# Reading a nanobody interface on cytochrome c

A cysteine stands out among the helices and loops of this site. It belongs to the CXXCH motif through which c-type cytochromes attach their heme. Our target is a cytochrome c from an unclassified gammaproteobacterium, and our binder is a nanobody of 122 residues.

Target sequence: MMTAFVTLLAAAEVLSPPARPAKLEICALCHGEDGRAKTPVAPNLAGQNAAYMERALHRFRTGQRDGDGMNALVRSLTPEEVSELVAWYAAQPCLGPQP

Starting nanobody: QVQLQESGGGLVQPGGSLRLSCSASGSISSAAAVGWYRQALGKQRELVANILRSGRISYIDSVKGRFTISRDNAKNMVYLQMNSLKPEDTAVYFCNALIFDPNAPRPFQDYWGQGTQVTVSS

All structures and outcomes here are predicted by a model, and none has been checked at the bench. Numbering is sequential along each chain, with no antibody scheme applied.

At the start, the nanobody's CDR2 faces target residues A22 to I26 and E81. Its CDR3 covers the target's L29, C30, A72 and L73, while its framework meets the target's R75 and S76. Each round mutates the template, meaning the best design so far, and is judged against it.

## Round 1: S58N, F108L and Q109F

Problem: What is your call on this trio: keep, cut or indifferent?

Solution: Cut; predicted binding worsens. In CDR2, S58 hydrogen-bonds to target E81, whereas N58 just rests against target K23. In CDR3, L108 retains the target's G69 and L73 but misses L29, which F108 reaches. Position 109 goes from grazing target A72 to no lasting contact. The binder's N50 also loses its hydrogen bonds to target K23 and S76, so a weakened polar network may be the cost.

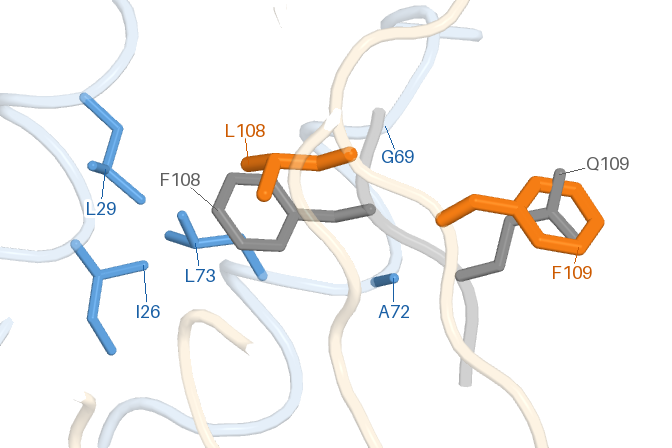
F108L and Q109F near target L29, G69, A72 and L73, with old side chains gray, new ones orange and target residues blue. Only one of the repeated predictions is pictured each time, with dashes for its possible hydrogen bonds; a bond that most other predictions lack is treated as absent in the text.

## Round 2: F108L, Q109S and D110I

Problem: Is this CDR3 change neutral for binding?

Solution: No, it is predicted to be highly detrimental. The model cannot place the variant reliably, so only the old contacts can guide us. D110 forms a salt bridge with target R75, which isoleucine cannot do, and leucine offers less surface than F108. Either could contribute.

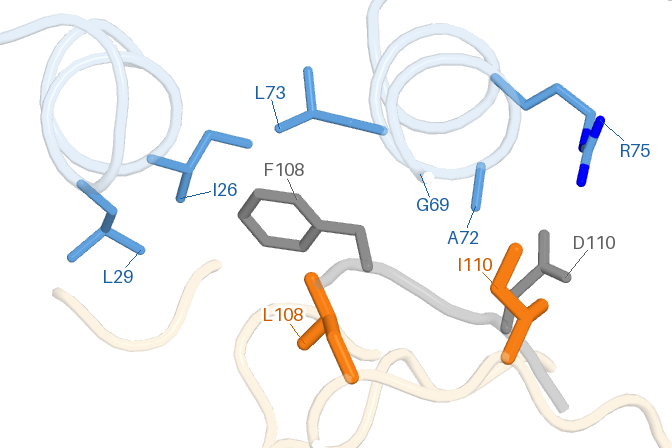
F108L and D110I, overlaid on the template's pose, near target L29, L73 and R75.

## Round 3: N50S, S58R and D110M

Problem: How would you describe their impact on binding?

Solution: Strongly negative, the model suggests, and no dependable pose emerges. In the template, CDR2's N50 hydrogen-bonds to target K23 and the backbone of target S76, a span serine may be too short for. R58 would bring positive charge near that lysine, and M110 gives up the salt bridge.

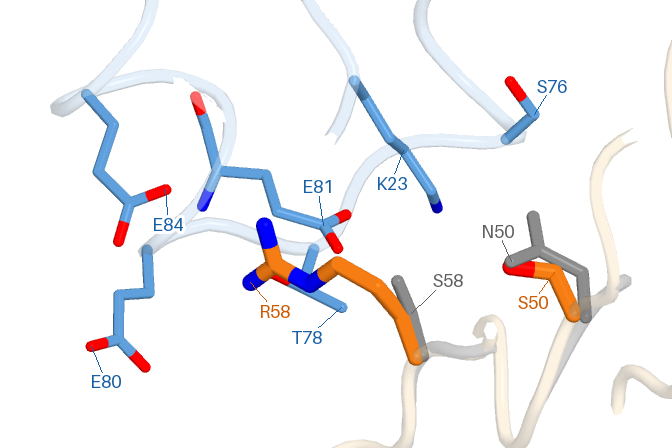
S58R and N50S, overlaid on the template's pose, near target K23, S76 and E81.

## Round 4: P107F

Problem: What does this CDR3 mutation do to binding?

Solution: It impairs predicted binding. Proline only brushes the target's D68 and G69, while phenylalanine reaches its C30, T39 and V41. However, the binder's neighboring R106 loses its salt bridge to target D68. In this background, the new packing apparently does not make up for disturbing the loop.

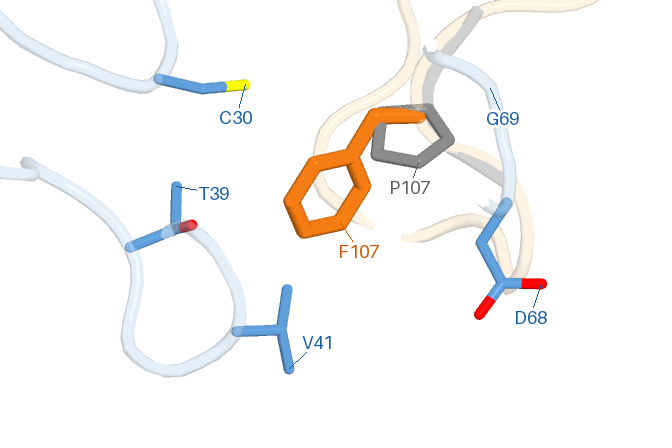
P107F among target C30, T39, V41, D68 and G69.

## Round 5: S58Y, F100I and D110T

Problem: Should this count as a gain-of-binding variant?

Solution: No, it loses heavily in predicted binding, and its placement is uncertain. CDR3's F100 normally lies against target L29 and C30, which the shorter, branched isoleucine may cover poorly. Tyrosine may crowd the space beside target E81, and threonine has no charge to offer target R75.

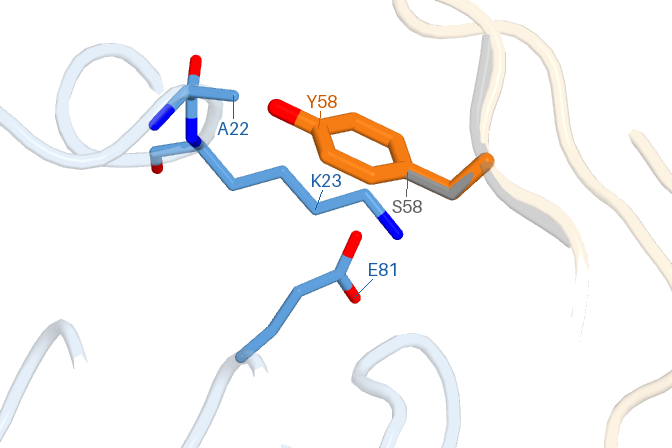
S58Y, overlaid on the template's pose, near target A22, K23 and E81.

## Round 6: N50Q, S58G and L98I

Problem: Keep, cut or indifferent?

Solution: Cut; modelled binding worsens sharply, with no trustworthy pose. Glutamine extends N50's amide by a carbon, and glycine removes the hydroxyl that meets target E81. Isoleucine reshapes CDR3's L98, which sits against target A72 and L73. These look like mild swaps, so the fit may depend on precise geometry.

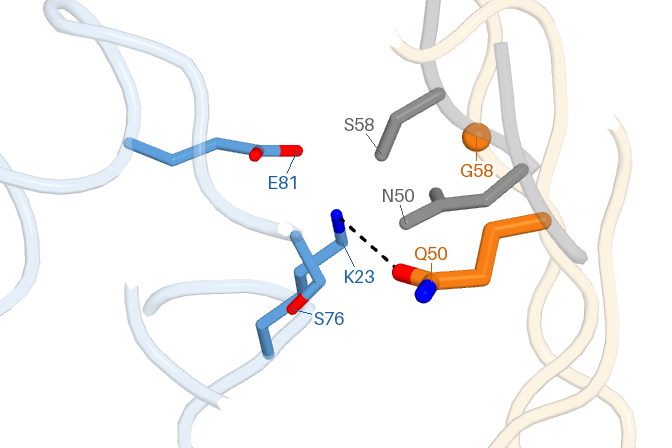
N50Q and S58G beside target K23, S76 and E81.

## Round 7: A33L, P107F and F108M

Problem: Is this combination neutral for binding?

Solution: No, it is predicted to be beneficial, and it becomes the template. In CDR1, L33 reaches target K23, where alanine makes no consistent contact; a lysine's long hydrocarbon stem can suit a leucine. F107 again meets target C30, T39 and V41, while M108 holds target G69 and L73 but releases L29.

Because P107F alone is unfavorable, the gain seems to need A33L, F108M or both. Perhaps flexible methionine helps accommodate the ring next door.

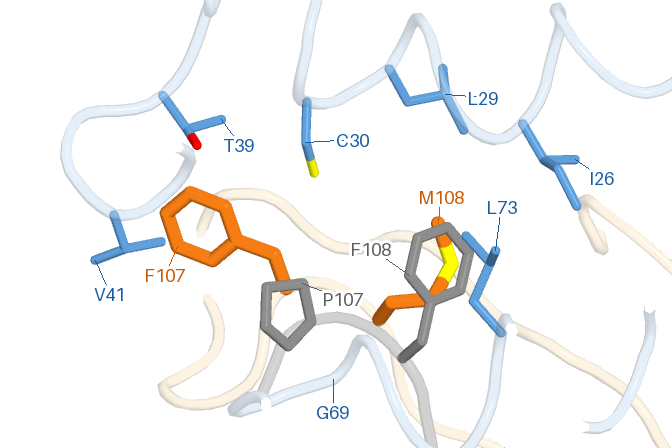
F108M and P107F near target C30, T39, V41, G69 and L73.

## Round 8: A31I

Problem: How would you describe this mutation's impact on binding?

Solution: Negligible, according to the prediction. Neither alanine nor isoleucine at this CDR1 position stays in touch with the target, so the extra hydrophobic surface seems to have nothing to meet. The template keeps A31.

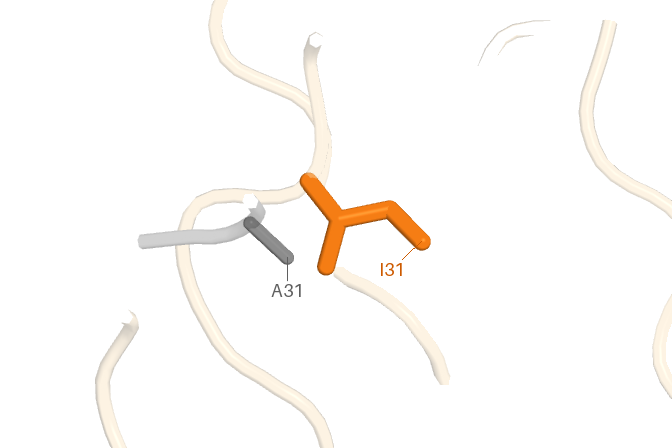
A31I, with no target residue close enough to draw.

## Round 9: L33F, L52A and F107P

Problem: What do these mutations do to binding?

Solution: They severely impair predicted binding, and the model finds no convincing arrangement. CDR2's L52 lies across target A22, K23 and E25, a surface alanine probably cannot cover. Restoring proline removes the ring that reaches target V41, and F33 may be too bulky beside target K23.

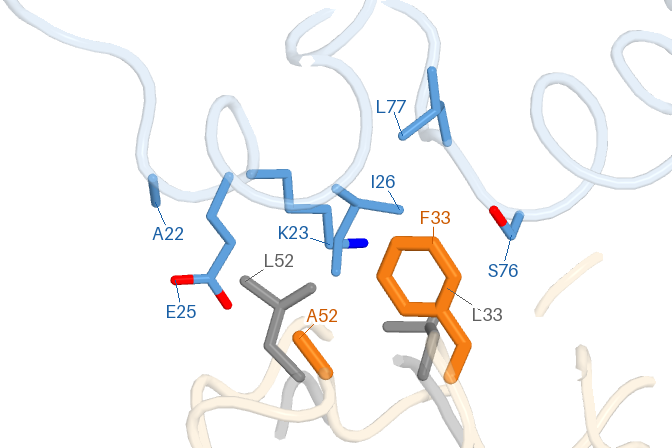
L33F and L52A near target A22, K23, E25 and I26.

## Round 10: L52Y, Y59T and F107L

Problem: Is this a gain-of-binding variant?

Solution: No, the computed loss is large. Y52 still meets target K23 and E25, trading A22 for I26. L107 keeps phenylalanine's partners, and CDR2's T59 gives up only a faint touch on target T78.

The damage may lie elsewhere: the binder's N50 loses its hydrogen bonds, and framework Y37 loses its bond to the backbone of target R75. A new salt bridge from binder R56 to target E25 does not rescue the variant.

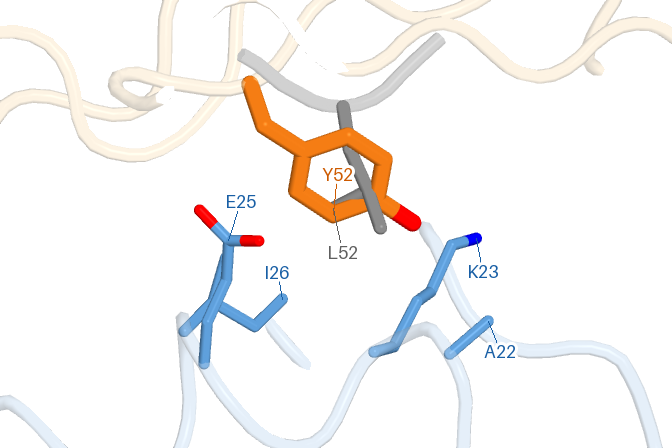
L52Y against target A22, K23, E25 and I26.

## Round 11: R56G

Problem: Would you keep this mutation, cut it or call it indifferent?

Solution: Keep; predicted binding improves, and G56 enters the template. In CDR2, arginine leans on target A22, whereas glycine has no persistent contact. The binder's M108 also slips off target L73, so the contacts do not explain the gain. Glycine may relax the loop, or it may help to remove positive charge from the vicinity of target K23.

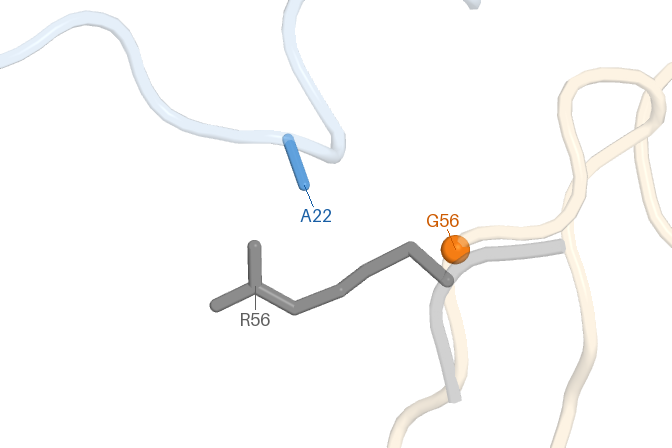
R56G beside target A22.

## Round 12: L52R

Problem: Is this a neutral change for binding?

Solution: No, it is very detrimental in the model. Arginine retains leucine's partners and adds contact with target I26, a hydrogen bond to the target's A22 backbone and a salt bridge to its E25. But the binder's L33 and S58 both lose target K23, and binder S54 loses a backbone hydrogen bond to E25. The long, charged side chain seems to unsettle its neighbors for more than it earns.

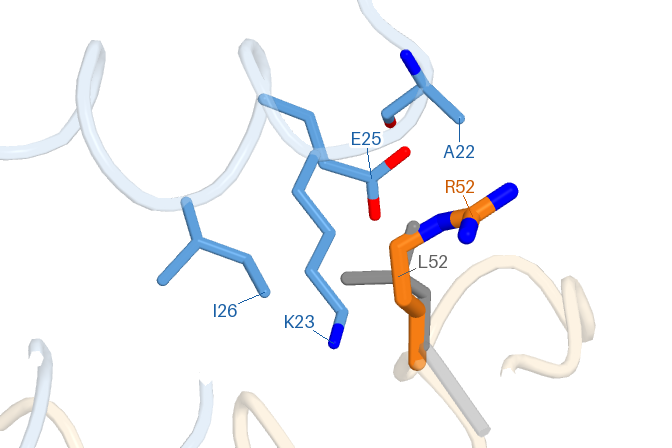
L52R against target A22, K23, E25 and I26.

## Round 13: A32Y, F100V and F107R

Problem: What impact on binding would you expect?

Solution: Very negative, most likely; the model cannot settle on a pose. Valine shrinks F100's cover over target L29 and C30, and R107 brings charge to the largely nonpolar patch around target P40 and V41. CDR1's A32 skims target I26 and L29, where tyrosine may not fit.

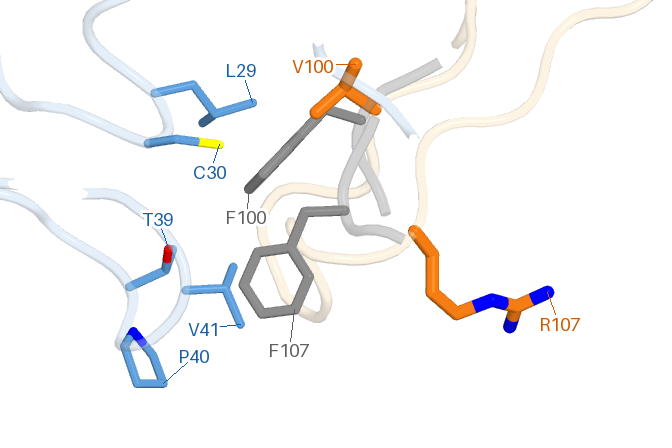
F107R and F100V near target L29, C30, T39, P40 and V41.

## Round 14: L33K, F100L and F107L

Problem: How does binding respond to these mutations?

Solution: Predicted binding is badly impaired, and the pose shifts. K33 makes only glancing contact with target K23, a like charge that L33 sits against comfortably. L100 trades target C30 for L73, and L107 lets go of the target altogether. Since L107 holds its contacts in round 10, its detachment here probably reflects the changed surroundings.

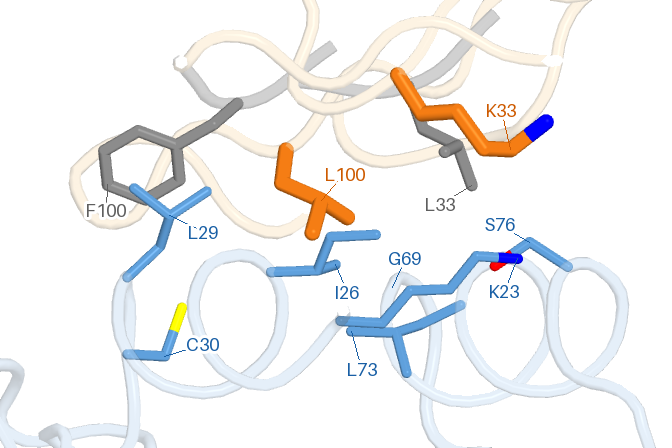
F100L and L33K near target K23, L29, C30 and L73.

## Round 15: P105G

Problem: Should this be considered a gain-of-binding variant?

Solution: No, predicted binding is about the same. Neither residue at this CDR3 position engages the target. The binder's M108 regains target L73 without evident benefit, and the template keeps P105.

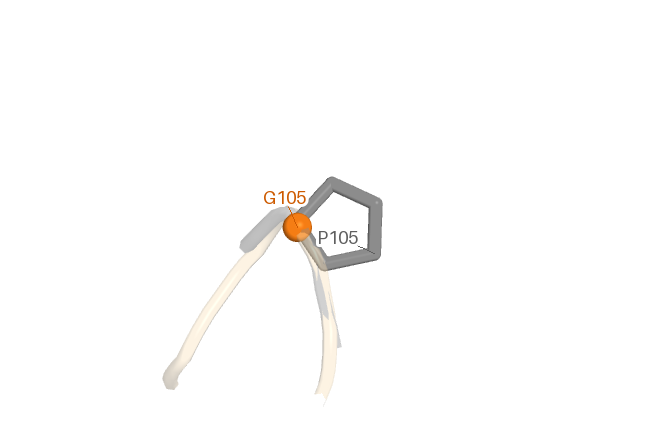
P105G, with no target residue near enough to show.

## Round 16: S58Y, F100S and D110V

Problem: What is your call: keep, cut or indifferent?

Solution: Cut; expected binding falls steeply, leaving no credible pose. The template's S58 hydrogen-bonds to both K23 and E81 on the target, an arrangement tyrosine probably cannot copy. Serine strips away F100's nonpolar surface, and valine cannot pair with target R75.

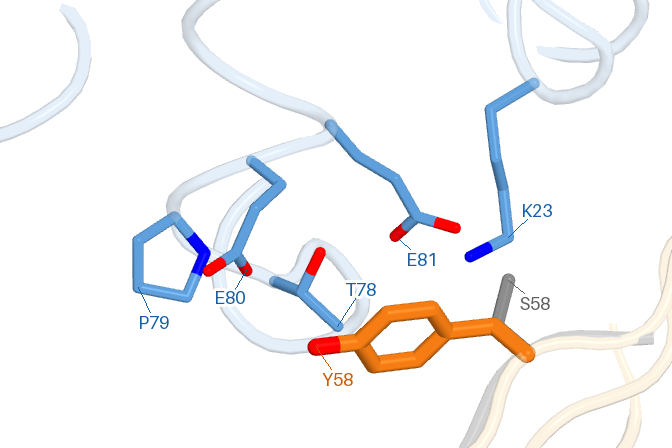
S58Y, overlaid on the template's pose, near target K23, T78 and E81.

## Round 17: A31I, A32V and A104S

Problem: Is this set neutral as far as binding goes?

Solution: No, the model finds it beneficial, and it becomes the template. V32 settles against target I26, which alanine only skims. Positions 31 in CDR1 and 104 in CDR3 remain clear of the target. A31I is neutral in round 8, so valine's hydrophobic fit is a plausible explanation, though it is never tested alone.

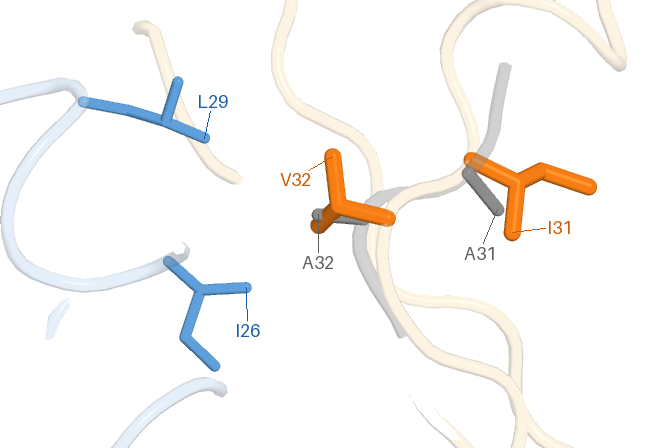
A32V and A31I, shown with target I26 and L29.

## What this target wants from a binder

The round 17 design is the best overall, with a confidently modelled interface and far better predicted binding than the start. It carries A31I, A32V, A33L, R56G, A104S, P107F and F108M.

Final nanobody: QVQLQESGGGLVQPGGSLRLSCSASGSISSIVLVGWYRQALGKQRELVANILRSGGISYIDSVKGRFTISRDNAKNMVYLQMNSLKPEDTAVYFCNALIFDPNSPRFMQDYWGQGTQVTVSS

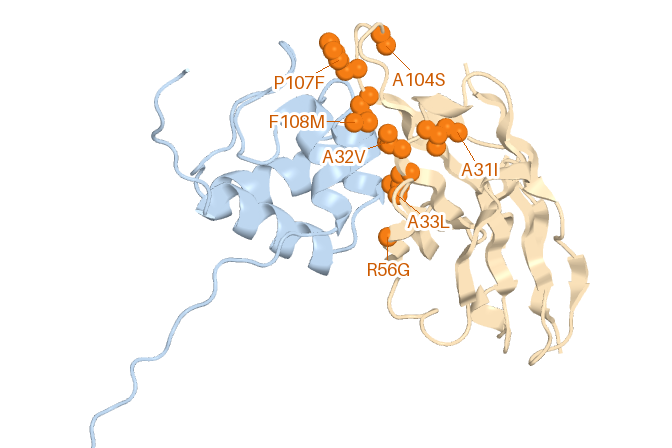
The final complex, with the target pale blue, the binder pale orange and mutated side chains as orange spheres.

The predictions favor medium-sized nonpolar side chains along the target's K23 to I26 stretch: V32, L33 and L52. Around target K23, they favor compact hydrogen bonders, with N50 also reaching target S76 and S58 reaching target E81. Nearby, binder S54 bonds to target E25, and glycine is preferred to arginine at 56.

In CDR3, the favored design has F100 over target L29 and C30, L98 and M108 against target L73, and D110 paired with target R75. F107 covers target T39 to V41, but is favored only alongside L33 and M108. Framework Y37 and L47 support the interface at target R75 and S76.

The predictions discourage arginine at 52 and, less directly, other added bulk or positive charge around target K23. Every variant replacing N50, S58, F100 or D110 also fares worse, although each carries other mutations. Above all, they favor new contacts that leave the existing hydrogen bonds around target K23 in place.